# Mutating a nanobody against a Bacteroidales pyrophosphokinase

The starting design was a 117-residue nanobody that rested its three CDRs and part of its framework against 2-amino-4-hydroxy-6-hydroxymethyldihydropteridine pyrophosphokinase from Bacteroidales. All structures and outcomes here were computed, and none was measured in an experiment.

Target sequence: MNKALLCIGTNEDTETNLRLCHQLLNSSFGEISYSDTSVTTPYGAHYKNDFLNQLAVVYTDQDKEKVHLQLKSIERQMGRESHDKEKGIVKIDIDLVIWNDEVLKPADISRRYIADLLPSLKK

Starting nanobody: QWQLVESGGGLVQAGGSLRLSCTASGFIFHRLPMGWYRQTAGNEREWVAFINTRSRTKYADSVKGRFTISRDNAKNTVYLQMNSLKPEDTAVYYCAAIDIYALRLSWGQGTPVTVSS

Co-folded model of the target and the binder:
Amino acid sequence: MNKALLCIGTNEDTETNLRLCHQLLNSSFGEISYSDTSVTTPYGAHYKNDFLNQLAVVYTDQDKEKVHLQLKSIERQMGRESHDKEKGIVKIDIDLVIWNDEVLKPADISRRYIADLLPSLKK
Amino acid sequence: QWQLVESGGGLVQAGGSLRLSCTASGFIFHRLPMGWYRQTAGNEREWVAFINTRSRTKYADSVKGRFTISRDNAKNTVYLQMNSLKPEDTAVYYCAAIDIYALRLSWGQGTPVTVSS
Repeated sequence: MNKALLCIGTNEDTETNLRLCHQLLNSSFGEISYSDTSVTTPYGAHYKNDFLNQLAVVYTDQDKEKVHLQLKSIERQMGRESHDKEKGIVKIDIDLVIWNDEVLKPADISRRYIADLLPSLKK
Repeated sequence: QWQLVESGGGLVQAGGSLRLSCTASGFIFHRLPMGWYRQTAGNEREWVAFINTRSRTKYADSVKGRFTISRDNAKNTVYLQMNSLKPEDTAVYYCAAIDIYALRLSWGQGTPVTVSS
């Protein structure tokens, strides 16, 4: 049984895109829990809107590479286009940041909103 | 209550070495992935090094080959050996504990390091 921490972010149609993201994640992973959400102001002026952020914890027997591919597939299903970031649009971004005892994205976990959201995850 | 306490910071000349320590209390230390971060005034914390529960390590590119993270589970302590120090390494260094099973991310108070030219 593997444990994964995901960071979910969106700055376009945020309630709708987060709801669709949940549907796809719930279909892909049998055991998943979500934190509260948090709104953050983006770095740089090129982003269109504030971000809606959420953490998720996934429990799975799948390996890290399979989970990574599933997350990328969900992003593509939700219509993420290759030039969206240049336009300041993030329809959905789902990052795998921790895998069991391995921190995959150590720079990301130092962000303040992650510490604020962690206590709202349910085990 | 659990606590992280850093020590070993100070003033050192460029090319010198320092060894930072971080002692954890109030937790089951051998189950904690541990990291070192650093921060200069007006900037976000920068990741420096990481060590998992089986002593597997990762380093930021800016410190690779110069810094070594290690742990001593019997002493509940993580170390950062910093060699070949540069003025750019001047920062407050923070120890971090990452406990995904307890859903907790904790920081020490920081230890300042100044590298003079």

Numbering runs sequentially along each chain, without an antibody scheme. The binder's CDR1 and CDR2 faced the target loop carrying D101, E102 and V103. CDR3 reached target strand residues K3, L5 and I98 and the C-terminal region, while framework Y37, W47 and W107 lay against the target helix around P106 and S110.

## Trial 1: P33R

P33 in CDR1 rested against target D101. With arginine there, the design ranked lower. R33 formed a salt bridge with that aspartate, but binder I98 lost target V103, and binder I100 lost target L5 and I98. The long side chain may have bought its charge pair at the expense of hydrophobic packing. Proline stayed.

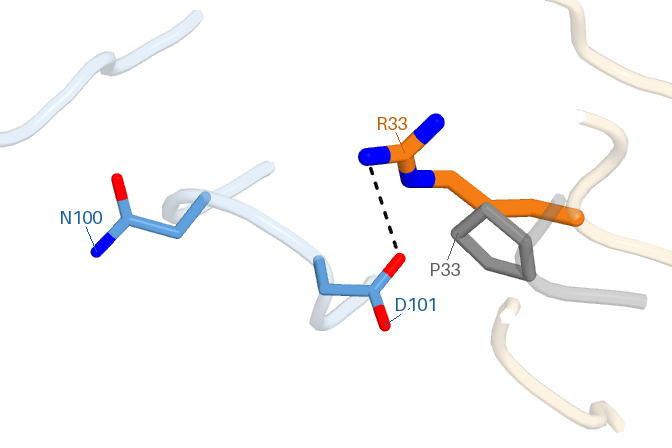
P33R near target N100 and D101, with the old side chain gray, the new one orange and target residues blue. Here and below, any dashes link polar atoms that lie close in one sampled model; some don't hold up in repeat predictions, and the text doesn't count them.

## Trial 2: I100F

I100 in CDR3 touched target K3, L5 and I98, and its backbone hydrogen-bonded to that lysine. Phenylalanine was predicted to stabilize the complex, and this variant became the working design. F100 kept those contacts and added target A4 and V57, probably filling the largely nonpolar patch more completely.

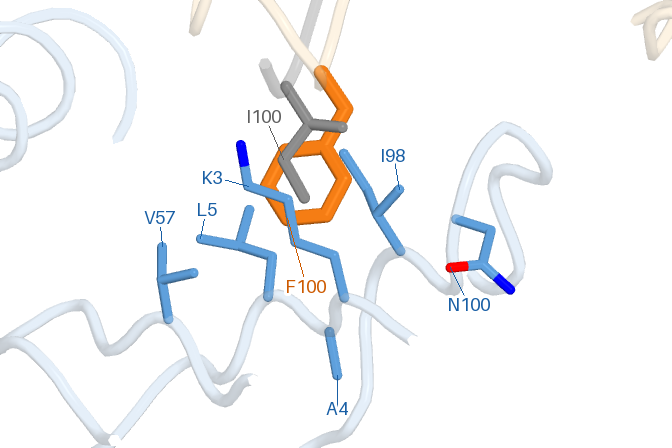
I100F among target K3, A4, L5, V57, I98 and N100.

## Trial 3: T53Y, F100D and A102D

Binder T53 leaned on target D101, F100 covered the strand patch, and A102 grazed target K122. The triple mutant ranked far lower and was dropped. It could not be placed reliably on the target. A carboxylate in the nonpolar patch is a plausible cause, though the three mutations were not separated.

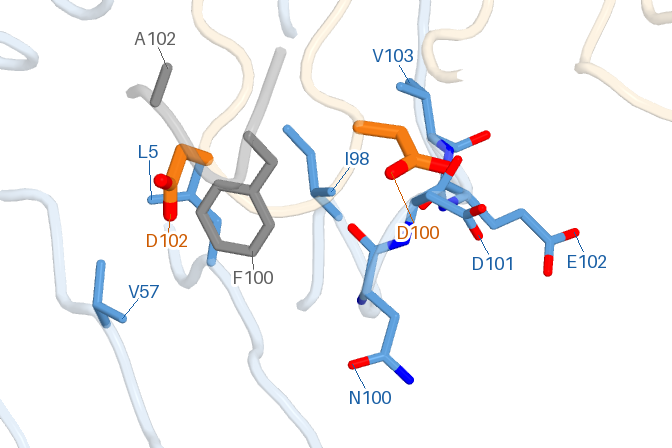
F100D and A102D overlaid on the earlier pose, with target L5, V57, I98 and N100 to V103.

## Trial 4: R31E, T53V and I98T

Binder R31 brushed target D101, T53 lay against the same residue, and binder I98 met target V103. The ranking hardly moved, so the set was not kept. V53 and T98 retained their partners, E31 had no lasting contact, and binder R56 gained a salt bridge to target E102. Preserving the branched shapes at 53 and 98 may explain the tolerance.

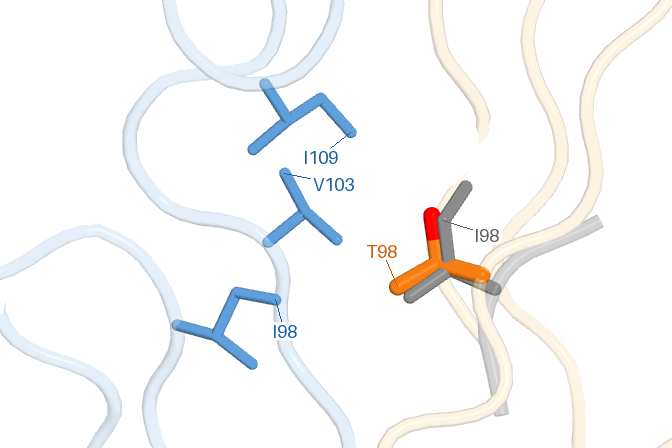
Binder I98T beside target I98, V103 and I109.

## Trial 5: N52T

N52 in CDR2 touched target E102 and hydrogen-bonded to the backbone of target V103. Threonine underperformed in silico. It made no steady contact, presumably because its hydroxyl could not reach as far as the asparagine amide.

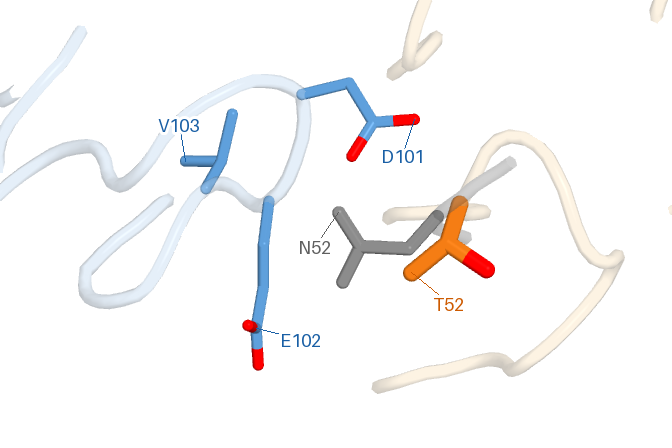
N52T next to target D101, E102 and V103.

## Trial 6: F100Y

Binder F100 sat against target K3, A4, L5, V57 and I98. On changing it to tyrosine, the modelled interface deteriorated sharply. The backbone hydrogen bond survived, but the ring now lay against target N100 and D101. The patch likely had no room or polar partner for the hydroxyl.

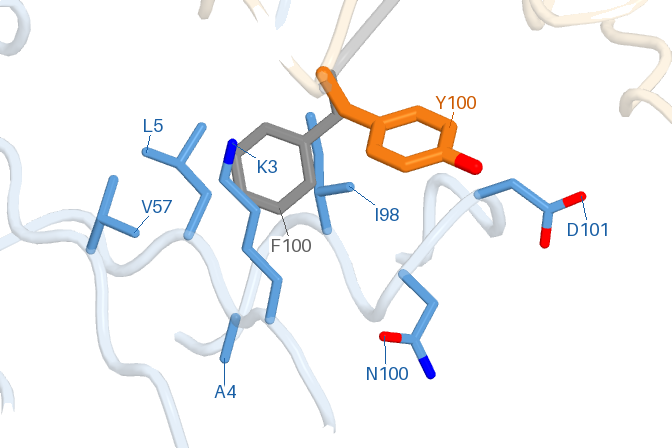
F100Y with target K3, A4, L5, V57, I98, N100 and D101.

## Trial 7: T53H

T53 in CDR2 was in contact with target D101. Histidine was predicted to be harmful, even though it kept that contact and added a hydrogen bond. Binder K58 also switched its hydrogen bond from the backbone of target L104 to that of V103. These contacts do not explain the drop.

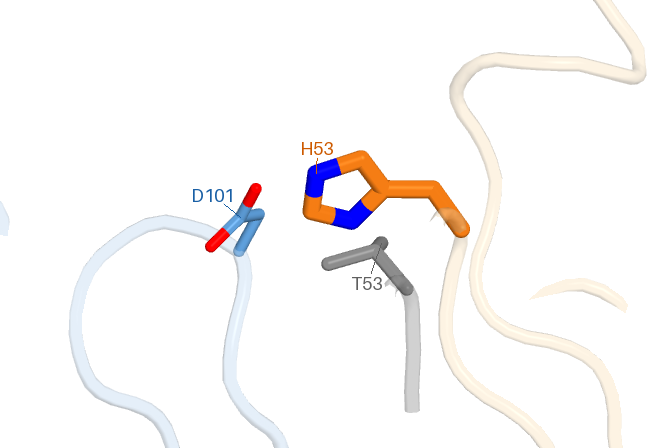
T53H beside target D101.

## Trial 8: F100E

Glutamate replaced the binder ring that covered target L5, V57 and I98. This was predicted to destabilize the complex greatly, and no dependable pose emerged. Burying a charge among nonpolar side chains is costly, which also strengthens the suspicion about F100D in trial 3.

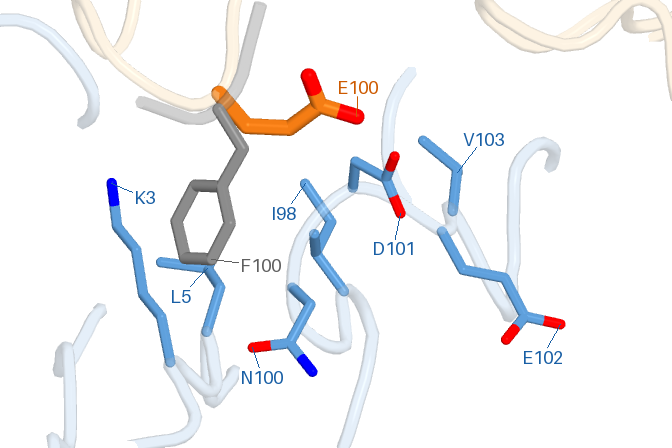
F100E with target K3, L5, I98 and N100 to V103.

## Trial 9: F100M

The same ring on the target's strand patch was exchanged for methionine. The two designs ranked about equally, and phenylalanine stayed. M100 held target K3, L5 and I98 but not A4 or V57. Isoleucine had those same partners, so contacts alone cannot explain the order; flexible methionine may simply fit the surface better.

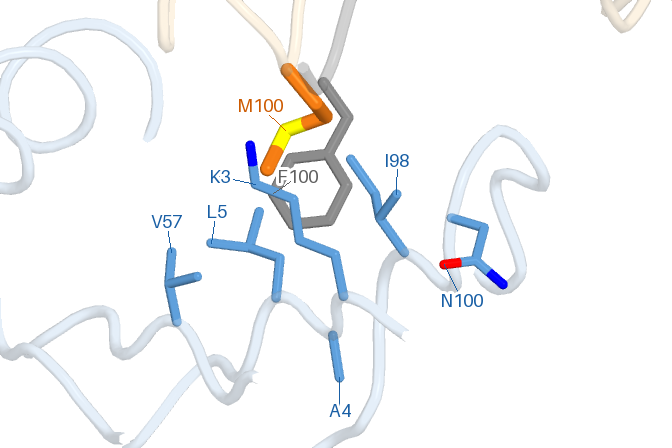
F100M among target K3, A4, L5, V57, I98 and N100.

## Trial 10: M34L, F50I and R56K

Binder F50 pressed against target V103 and P106, whereas M34 and R56 had no regular partner. Together the mutations outperformed the working design in silico, and all were carried forward. I50 kept both contacts, L34 and K56 made none consistently, and binder L105 gained target L118. The nanobody may have settled a little differently, but no single mutation can take the credit.

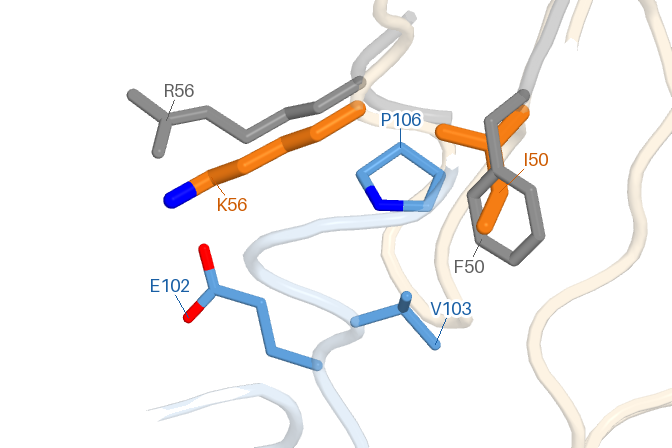
F50I and R56K with target E102, V103 and P106.

## Trial 11: H30T

H30 in CDR1 had no persistent contact with the target. Threonine was predicted to be harmless but offered no gain, and was not adopted. It made no steady contact either, which probably explains the result, although binder E44 picked up a salt bridge to target R111.

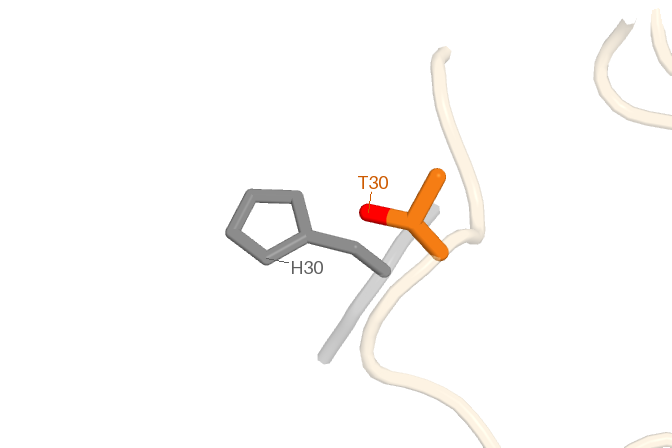
H30T, with no target residue near enough to draw.

## Trial 12: A102E

A102 in CDR3 hydrogen-bonded to target K122 through its backbone. Glutamate left the ranking essentially unchanged, so alanine stayed. The bond persisted, as one might expect of a main-chain interaction, while binder N52 lost its hydrogen bond to the backbone of target V103.

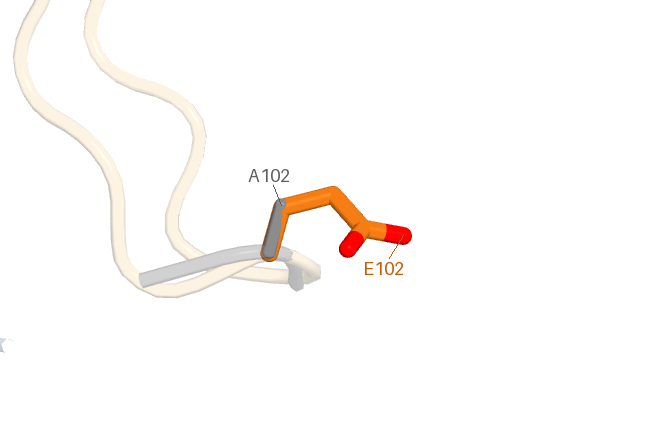
A102E, with no target residue within drawing range.

## Trial 13: L105D

L105 in CDR3 nestled against target helix residues I109, I114 and L118. The aspartate variant ranked far lower. D105 found no steady partner and the pose shifted, breaking the backbone hydrogen bonds from binder R45, F100 and A102 to target S110, K3 and K122, respectively. New contacts from binder Y101 did not compensate. The leucine seems to have been a hydrophobic anchor for the whole pose.

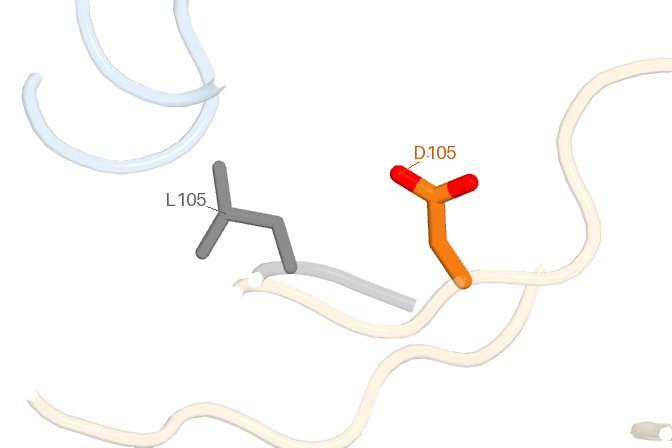
L105D, with the earlier binder overlaid on the variant's pose and no target residue close enough to show.

## Trial 14: A102Q

Binder A102, with its backbone bond to target K122, was changed to glutamine. The effect was predicted to be neutral, and the mutation was left out. The bond held again, and binder K56 gained a salt bridge to target E102. The side chain at binder position 102 appears to matter little.

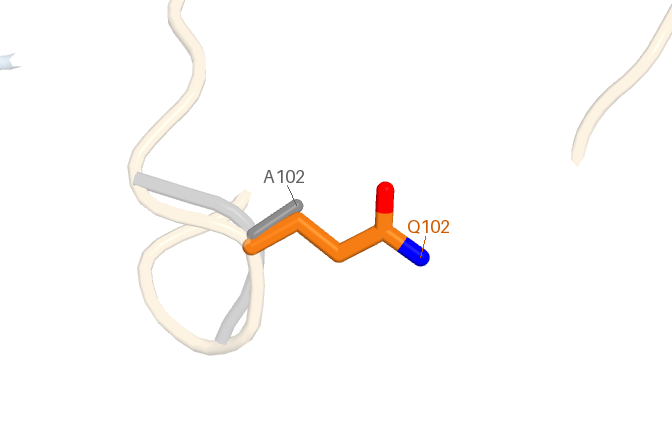
A102Q, with no target residue close enough to appear.

## Trial 15: K58N

K58 in CDR2 donated a hydrogen bond to the backbone of target L104. Asparagine ranked about level with it, and lysine was retained. N58 had no stable contact, while binder E44 paired with target R111. Either the lysine's bond contributed little or the new salt bridge offset its loss.

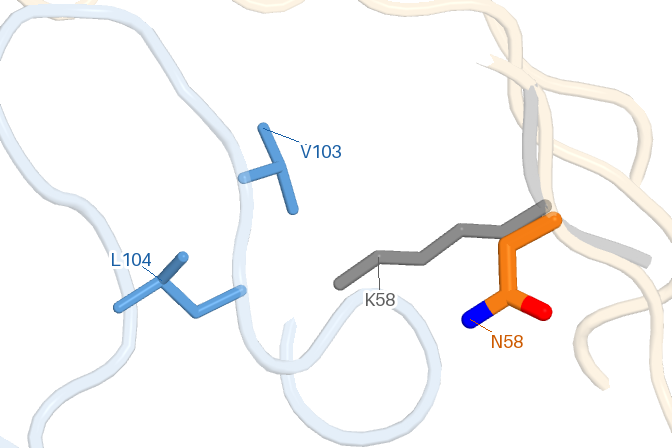
K58N near target V103 and L104.

## Trial 16: P33I

In the working design, binder P33 touched target V103. With isoleucine the modelled interface improved, and the mutation was kept. I33 spanned target D101 and V103, and binder R54 and K56 formed salt bridges with target D101 and E102, respectively. Binder N52 traded target E102 and V103 for D101, and binder I98 lost target V103. Unlike arginine, a compact nonpolar side chain may have fitted against this loop while letting CDR2 supply the charges.

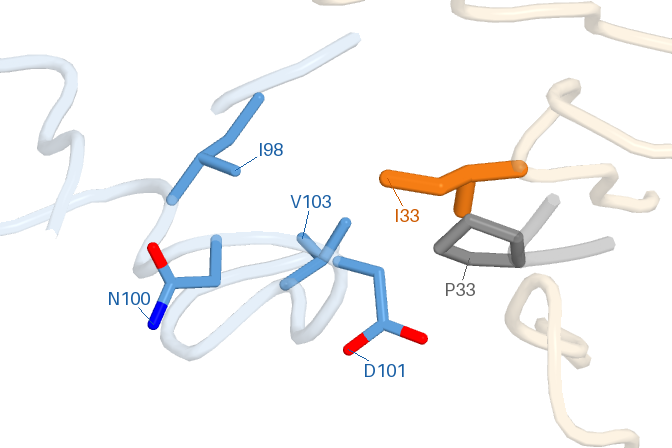
P33I with target I98, N100, D101 and V103.

## The resulting design

The best design came from trial 16 and carried P33I, M34L, F50I, R56K and I100F. It ranked far above the start, with a confidently predicted interface.

Final nanobody: QWQLVESGGGLVQAGGSLRLSCTASGFIFHRLILGWYRQTAGNEREWVAIINTRSKTKYADSVKGRFTISRDNAKNTVYLQMNSLKPEDTAVYYCAAIDFYALRLSWGQGTPVTVSS

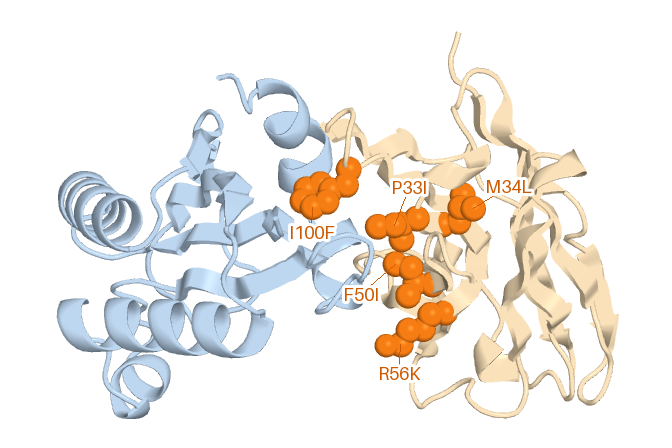
The whole final complex, with the target pale blue, the binder pale orange and side chains that differ from the start as orange spheres.

## What this target wants from a binder

The predictions favor hydrophobic anchors in CDR3: phenylalanine or methionine at binder position 100, against the target strands around L5 and I98, and leucine at 105, against target I109 and I114. Acidic residues at either position, and tyrosine at 100, are the clearest things to avoid.

At the target's acidic D101 and E102 loop, they favor isoleucine at binder position 33, asparagine at 52 and a small residue such as threonine at 53, with positive charge coming from CDR2 residues 54, 56 and 58. Arginine at 33 and histidine at 53 each added a polar interaction yet ranked lower, so a new bond should be judged together with the rest of the interface.

Around target P106 and S110, the best model uses the binder's framework aromatics Y37, W47 and W107, plus I50, which was favored only as part of a set. Binder positions 30, 58 and 102 tolerated the substitutions tried, with no predicted gain.